Student: The target is ferrous iron transport protein A from Caulobacteraceae: MSNVIQLSEARVGDRGVITHVGGGRMGEHDSELERRLLELGFVEGAQVHLIHQGIVRRDPIALRVDDMTVALRRREAANLTIQLNGPFAEAAE

The starting nanobody, numbered sequentially, is: QVQLQESGGGLVQPGGSLRLSCAASGRTDDEYVYGWFRQAPGKGREFVASILEVVNIIDYTDSVKGRFTISRDNAKNTMYLQMNNLKPEDTATYYCARRRVDVSDSFDGPDAHWGQGTQVTVSS

This is the structural model for those sequences.
């Protein structure tokens, strides 16, 4: 019914709700990045919308989080877990 | 209704420069992705450059990187494409386009707006 993915895997147009912050491969740097993400509004329950990306390399990405527009690299977005909105979206794992 | 109007095309020799302009009418208080695309005769429309200024995301197709610069002048509600060191393969009709970031997710959708195009011809 619903897909849970890292935000780094999202495509332009995807919308979802943040379910987890943290847990990326860059564990020794997670606390500073996680704090910055939380300060930008990337918290559990926040709605996100991937609105744009670099056309050629799909990076960086532009995200609407609630009322803010934020740029992240996909490596940074890997620290955000979201549940995709949609009636029949399936995870690509 | 939003209208986009390109200008600045023309005939230029290889190695020359042109600056294309894209003037937008209507409201400018929304966030937009602006883009330049081009289409040579008998070919599909291809991406050239885009800008989302609010978060400073600027992108170029590889064949124009280092030669073309996209920019925007908010006071004039105008986007520019500075094209330097032009080559014969840059010959095409150039289109500007924009899409509203919170309503549309691609330039191919019905909510994107396109100009009529301006011809750029690079030939000796």
């Amino acid at each position: 019914m619903s897909n849970v993915i890292q935000l780094s895997e999202a495509r332009v147009g995807d919308r979802g709700v943040i379910t987890h912050v943290g847990g990326g491969r860059m564990g020794e740097h997670d606390s500073e990045l996680e704090r910055r993400l939380l300060e930008l509004g990337f918290v559990e329950g926040a709605q996100v919308h991937l609105i744009h990306q670099g056309i050629v390399r799909r990076d960086p990405i532009a995200l609407r989080v609630d009322d803010m527009t934020v740029a992240l690299r996909r490596r940074e977005a890997a620290n955000l877990t979201i549940q995709l909105n949609g009636p029949f979206a399936e995870a690509a794992e | 209704q939003v209208q986009l109007q390109e200008s600045g095309g023309g005939l230029v020799q290889p190695g020359g420069s042109l600056r294309l302009s894209c003037a937008a009418s209507g409201r400018t208080d929304d966030e937009y992705v602006y883009g330049w695309f081009r289409q040579a005769p008998g070919k599909g429309r291809e991406f050239v450059a885009s800008i989302l200024e609010v978060v400073n995301i600027i992108d170029y197709t590889d064949s124009v990187k280092g030669r073309f610069t996209i920019s925007r002048d908010n006071a004039k509600n105008t986007m520019y494409l500075q094209m330097n060191n032009l080559k014969p393969e840059d010959t095409a009709t150039y289109y500007c386009a924009r899409r509203r970031v919170d309503v549309s997710d691609s330039f191919d959708g019905p909510d994107a707006h396109w100009g009529q195009g301006t011809q750029v011809t690079v030939s000796s």

Tutor: The structures here are modeled, so every binding effect is a prediction rather than a measurement.

Student: Does S50G reduce the binder's affinity for the target?

Tutor: No, predicted affinity stays about level. Ser50 in CDR2 only grazes the target's His52 and Ile55, so glycine gives up little. We keep the starting design.

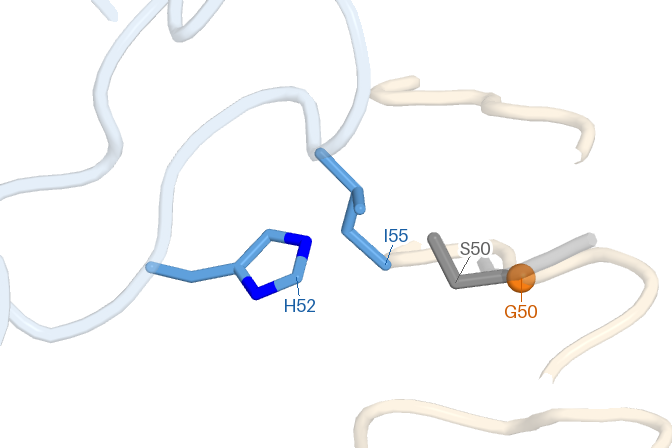
S50G near target His52 and Ile55, with the old side chain gray, the new orange and target residues blue. Only one of the repeated predictions is pictured each time, with dashes for its possible hydrogen bonds; the description keeps to bonds found in a majority of the models.

Student: Assuming S50A were built, would it beat the running best?

Tutor: Most likely, yes, and we keep it. Alanine just brushes target Ile55, so contacts don't explain the gain. Perhaps a methyl suits this spot better than a hydroxyl or no side chain.

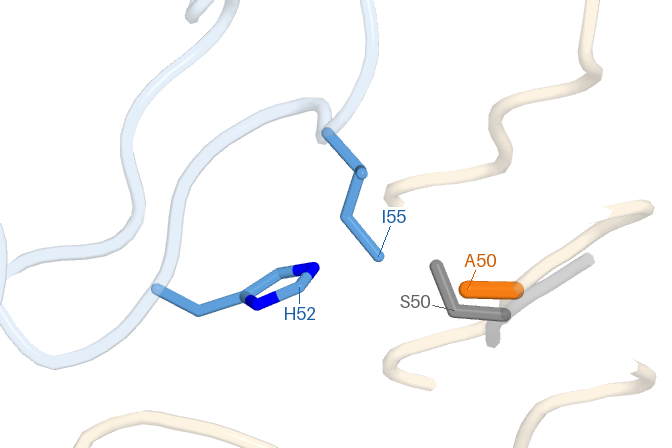
S50A near target His52 and Ile55.

Student: Hypothetically, would D30S with V101L make binding worse or better?

Tutor: Worse, by prediction, so both are dropped. Binder position 30 makes no lasting contact either way. In CDR3, Val101 rests against target Ile51, and leucine reaches His52 too. Extra contact need not help, though neither mutation can be blamed alone.

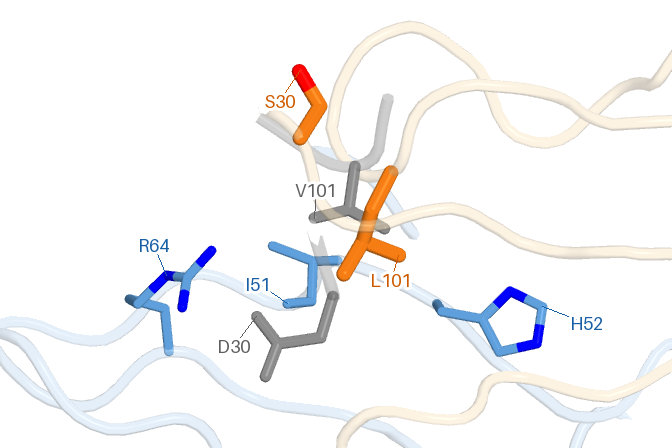
V101L and D30S with target Ile51, His52 and Arg64.

Student: Up, down, or flat: binding after V101Y and D105Y?

Tutor: Far down in the model, with no reliable bound arrangement. These CDR3 residues lie against target Ile51 and Val12, respectively. Two aromatic rings may be too bulky there.

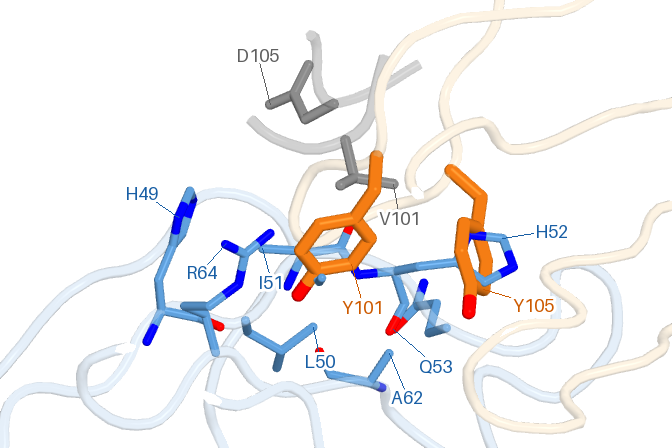
V101Y and D105Y overlaid on the earlier pose, with target Ile51, His52 and Arg64.

Student: Does E31G with D105V reduce affinity?

Tutor: Yes, the predicted drop is large, and the binder's placement becomes uncertain. Glycine removes CDR1's salt bridge to target Arg64, while valine replaces a polar residue beside target Val12. Either could be responsible.

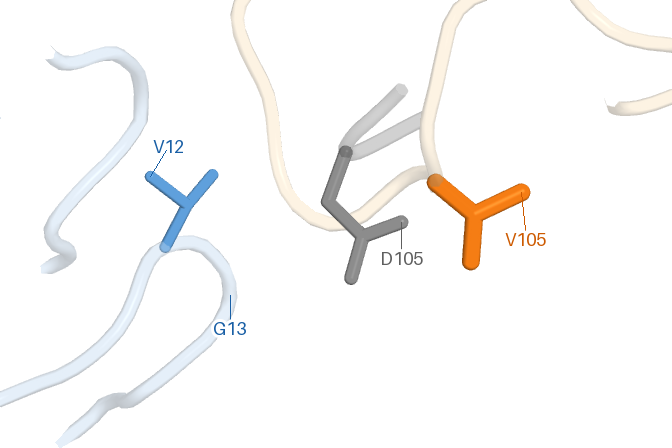
D105V overlaid on the earlier pose, near target Val12 and Gly13.

Student: If D111Y were built, would it beat the running best?

Tutor: Probably not; it would fall far short, with no dependable pose. Asp111 in CDR3 has no steady hold on the target, so it may instead support the loop's shape.

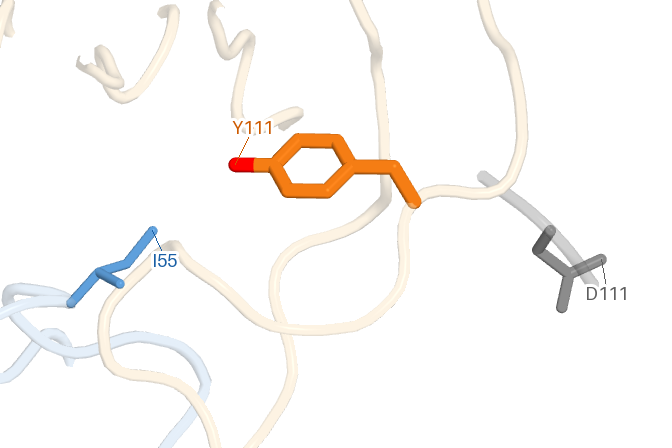
D111Y overlaid on the earlier pose, with target Ile55.

Student: Would R99S make this binder worse or better?

Tutor: Neither, as modeled, so Arg99 stays. Serine loses this CDR3 arginine's hydrogen bonds to target His52 and the Ile51 backbone. However, the binder's Asp102 gains hydrogen bonds to target His49 and the Ile51 backbone, which may compensate.

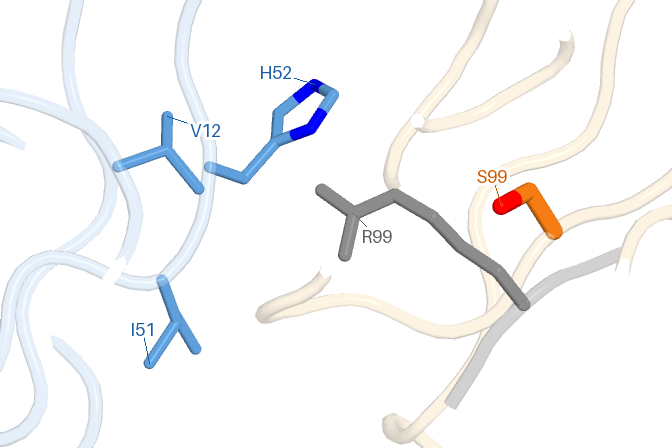
R99S with target Val12, Ile51 and His52.

Student: Up, down, or flat after L52V?

Tutor: Sharply down, in the prediction, and no convincing complex emerges. CDR2's Leu52 leans on the target's His52. Valine is shorter and branches nearer the backbone, so it may not reach the ring.

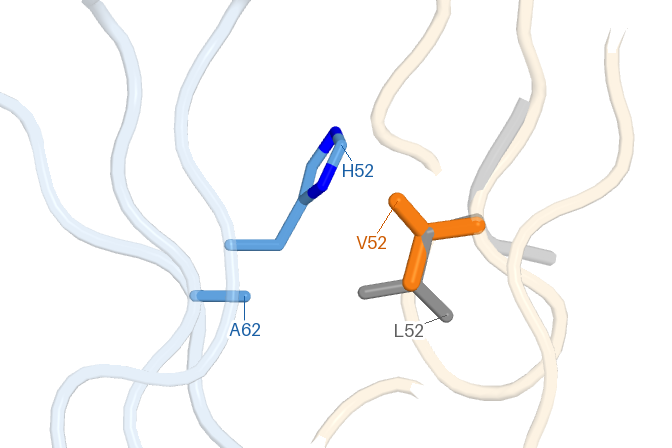
L52V with target His52 and Ala62.

Student: Does V33H reduce affinity?

Tutor: Yes, computed affinity falls steeply, again without a trustworthy pose. Val33 in CDR1 also sits against target His52. A larger, polar ring probably fits poorly where a compact hydrophobic group was.

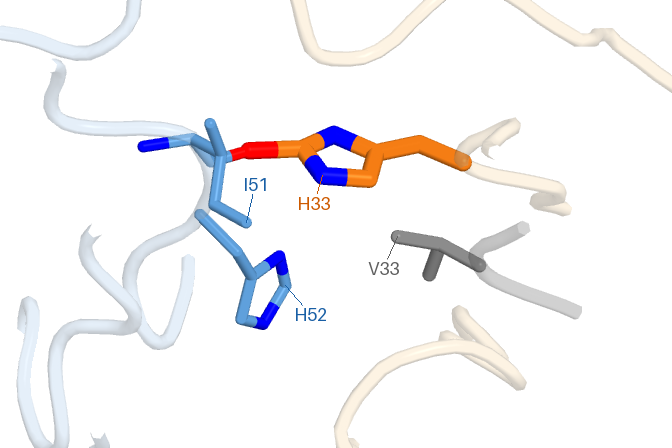
V33H with target Ile51 and His52.

Student: Assuming we made D105N with G109S, would it beat the running best?

Tutor: Most likely, yes, and both carry forward. In CDR3, Asn105 touches target Val12 as aspartate did, and Ser109, like glycine, makes no steady contact. Shedding a charge beside a hydrophobic residue or stiffening the loop might help, but the contacts don't settle it.

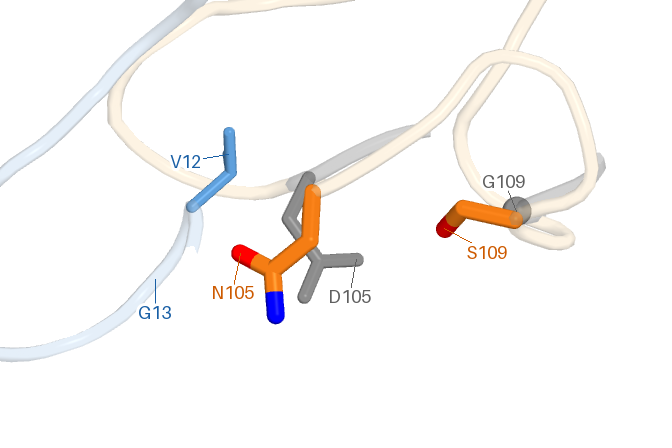
D105N and G109S with target Val12 and Gly13.

Student: Hypothetically, is D111Y on this background worse or better?

Tutor: Much worse, by prediction. Tyrosine makes no steady contact, but the interface shifts. The binder's Asp62 loses its salt bridge to target Arg57, and its Arg99 loses the bond to target Ile51. Binder Asp102 gains links to target Arg15 and His49, apparently not enough. That suggests an indirect effect, and Asp111 stays.

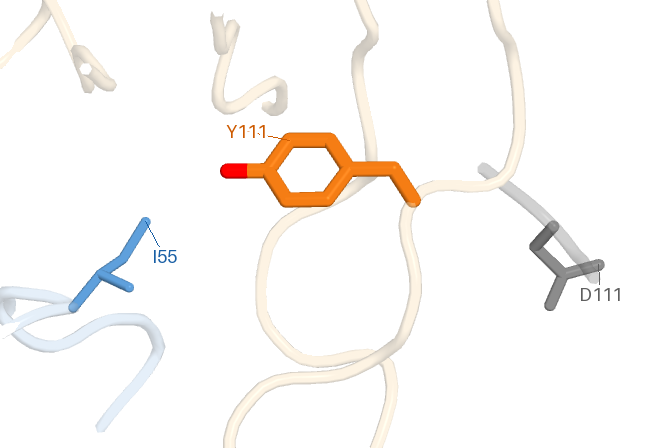
D111Y with target Ile55, the old binder overlaid on the new pose.

Student: Up, down, or flat after D102I with D111Y?

Tutor: Far down in the model, with no credible placement. Isoleucine removes the salt bridge that CDR3's Asp102 makes with target Arg64 in the running best. But D111Y alone is already damaging, so we learn little about isoleucine.

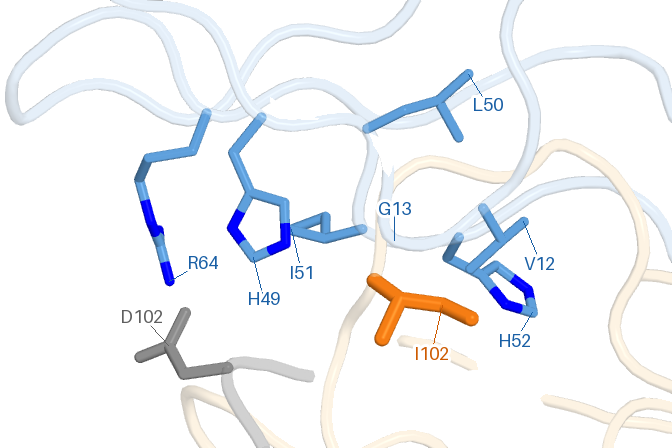
D102I overlaid on the earlier pose, with target His49, Ile51 and Arg64.

Student: Does R99I reduce affinity?

Tutor: Yes, it is predicted to. Like serine, isoleucine loses the hydrogen bonds to target Ile51 and His52, but this time the binder's Asp102 gains nothing. That may explain the difference, although the backgrounds differ too.

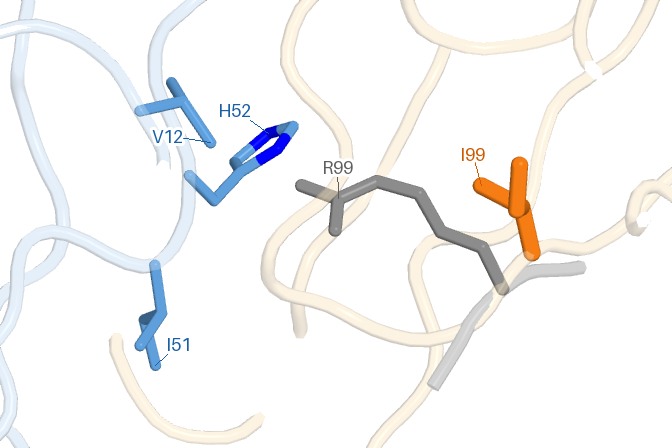
R99I with target Val12, Ile51 and His52.

Student: If I57E were built, would it beat the running best?

Tutor: Probably not; it would trail badly. CDR2's Ile57 lies across the target's Pro60, Ala62 and Ala71. Glutamate loses the Ala62 contact and puts a charge on a nonpolar patch, where giving up water is likely costly.

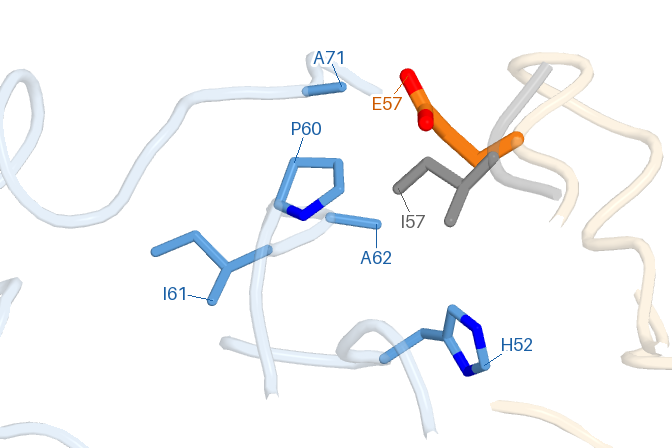
I57E with target Pro60, Ala62 and Ala71.

Student: Would D59E with D102Y make binding worse or better?

Tutor: Far worse, as computed. In CDR2, Glu59 keeps aspartate's hydrogen bonds to the backbone of target Ile55 and Val56, but its packing shifts from Val56 to Ile55. Tyr102 trades the salt bridge with target Arg64 for a hydrogen bond and settles against His49 and Ile51. The binder's Arg99 also loses its bond to target Ile51. We can't separate the two mutations' effects.

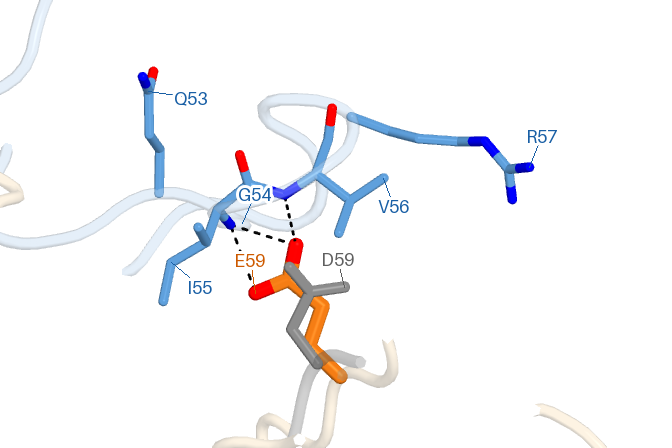
D59E with target Gly54, Ile55 and Val56.

Student: Up, down, or flat after I57M?

Tutor: Up, in the prediction, and we keep it. Methionine retains target Pro60 and Ala62, gives up Ala71, and adds His52, Gln53 and Ile61. The binder's Asp102 also gains a backbone hydrogen bond with target Arg15. A flexible, uncharged chain seems to follow this surface better than isoleucine or glutamate.

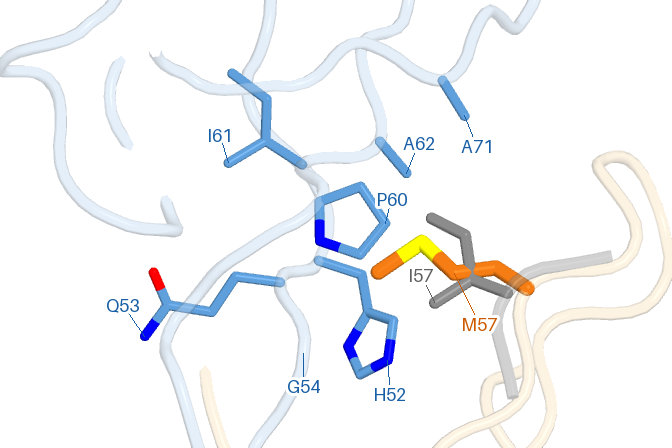
I57M with target His52, Gln53, Pro60, Ile61 and Ala62.

Student: Which design is best overall?

Tutor: That one, combining S50A, I57M, D105N and G109S. It is predicted to bind far better than the start, with a confidently modeled interface.

Its sequence is: QVQLQESGGGLVQPGGSLRLSCAASGRTDDEYVYGWFRQAPGKGREFVAAILEVVNMIDYTDSVKGRFTISRDNAKNTMYLQMNNLKPEDTATYYCARRRVDVSNSFDSPDAHWGQGTQVTVSS

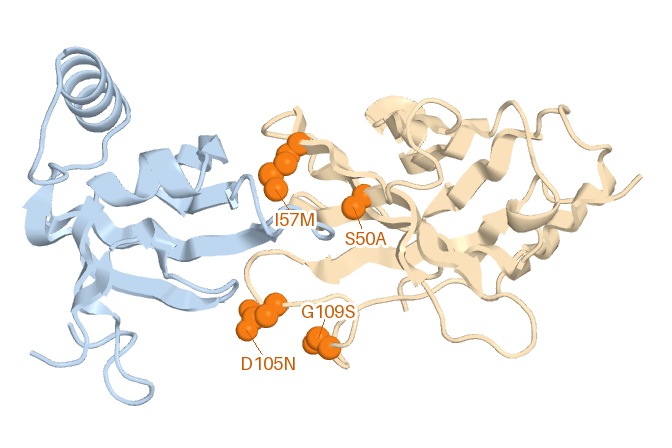
The final complex, with the target pale blue, the binder pale orange and the changed side chains as orange spheres.

Student: What does this target want from a binder?

Tutor: The predictions favor hydrophobic side chains of the right size around target His52: the binder's Val33, Leu52 and Met57, the last extending over the target's Pro60 to Ala62. Binder Val54 and Val55 cover the strand at target Thr69, while Phe47 and Phe107 meet target Ile55, though these four were never varied.

Polar contacts complete the modeled interface. Binder Asp59 holds the backbone of target Ile55 and Val56, and binder Asp62 pairs with target Arg57. Binder Arg99 bonds to target Ile51 and His52, though serine is tolerated in its place.

The predictions also favor binder Ala50, Asn105 together with Ser109, and retaining Val101 and Asp102, although those two were only changed alongside other mutations. They argue against a negative charge at binder position 57, histidine at 33, valine at 52, isoleucine at 99, and tyrosine at 111, even though that position makes no steady contact with the target.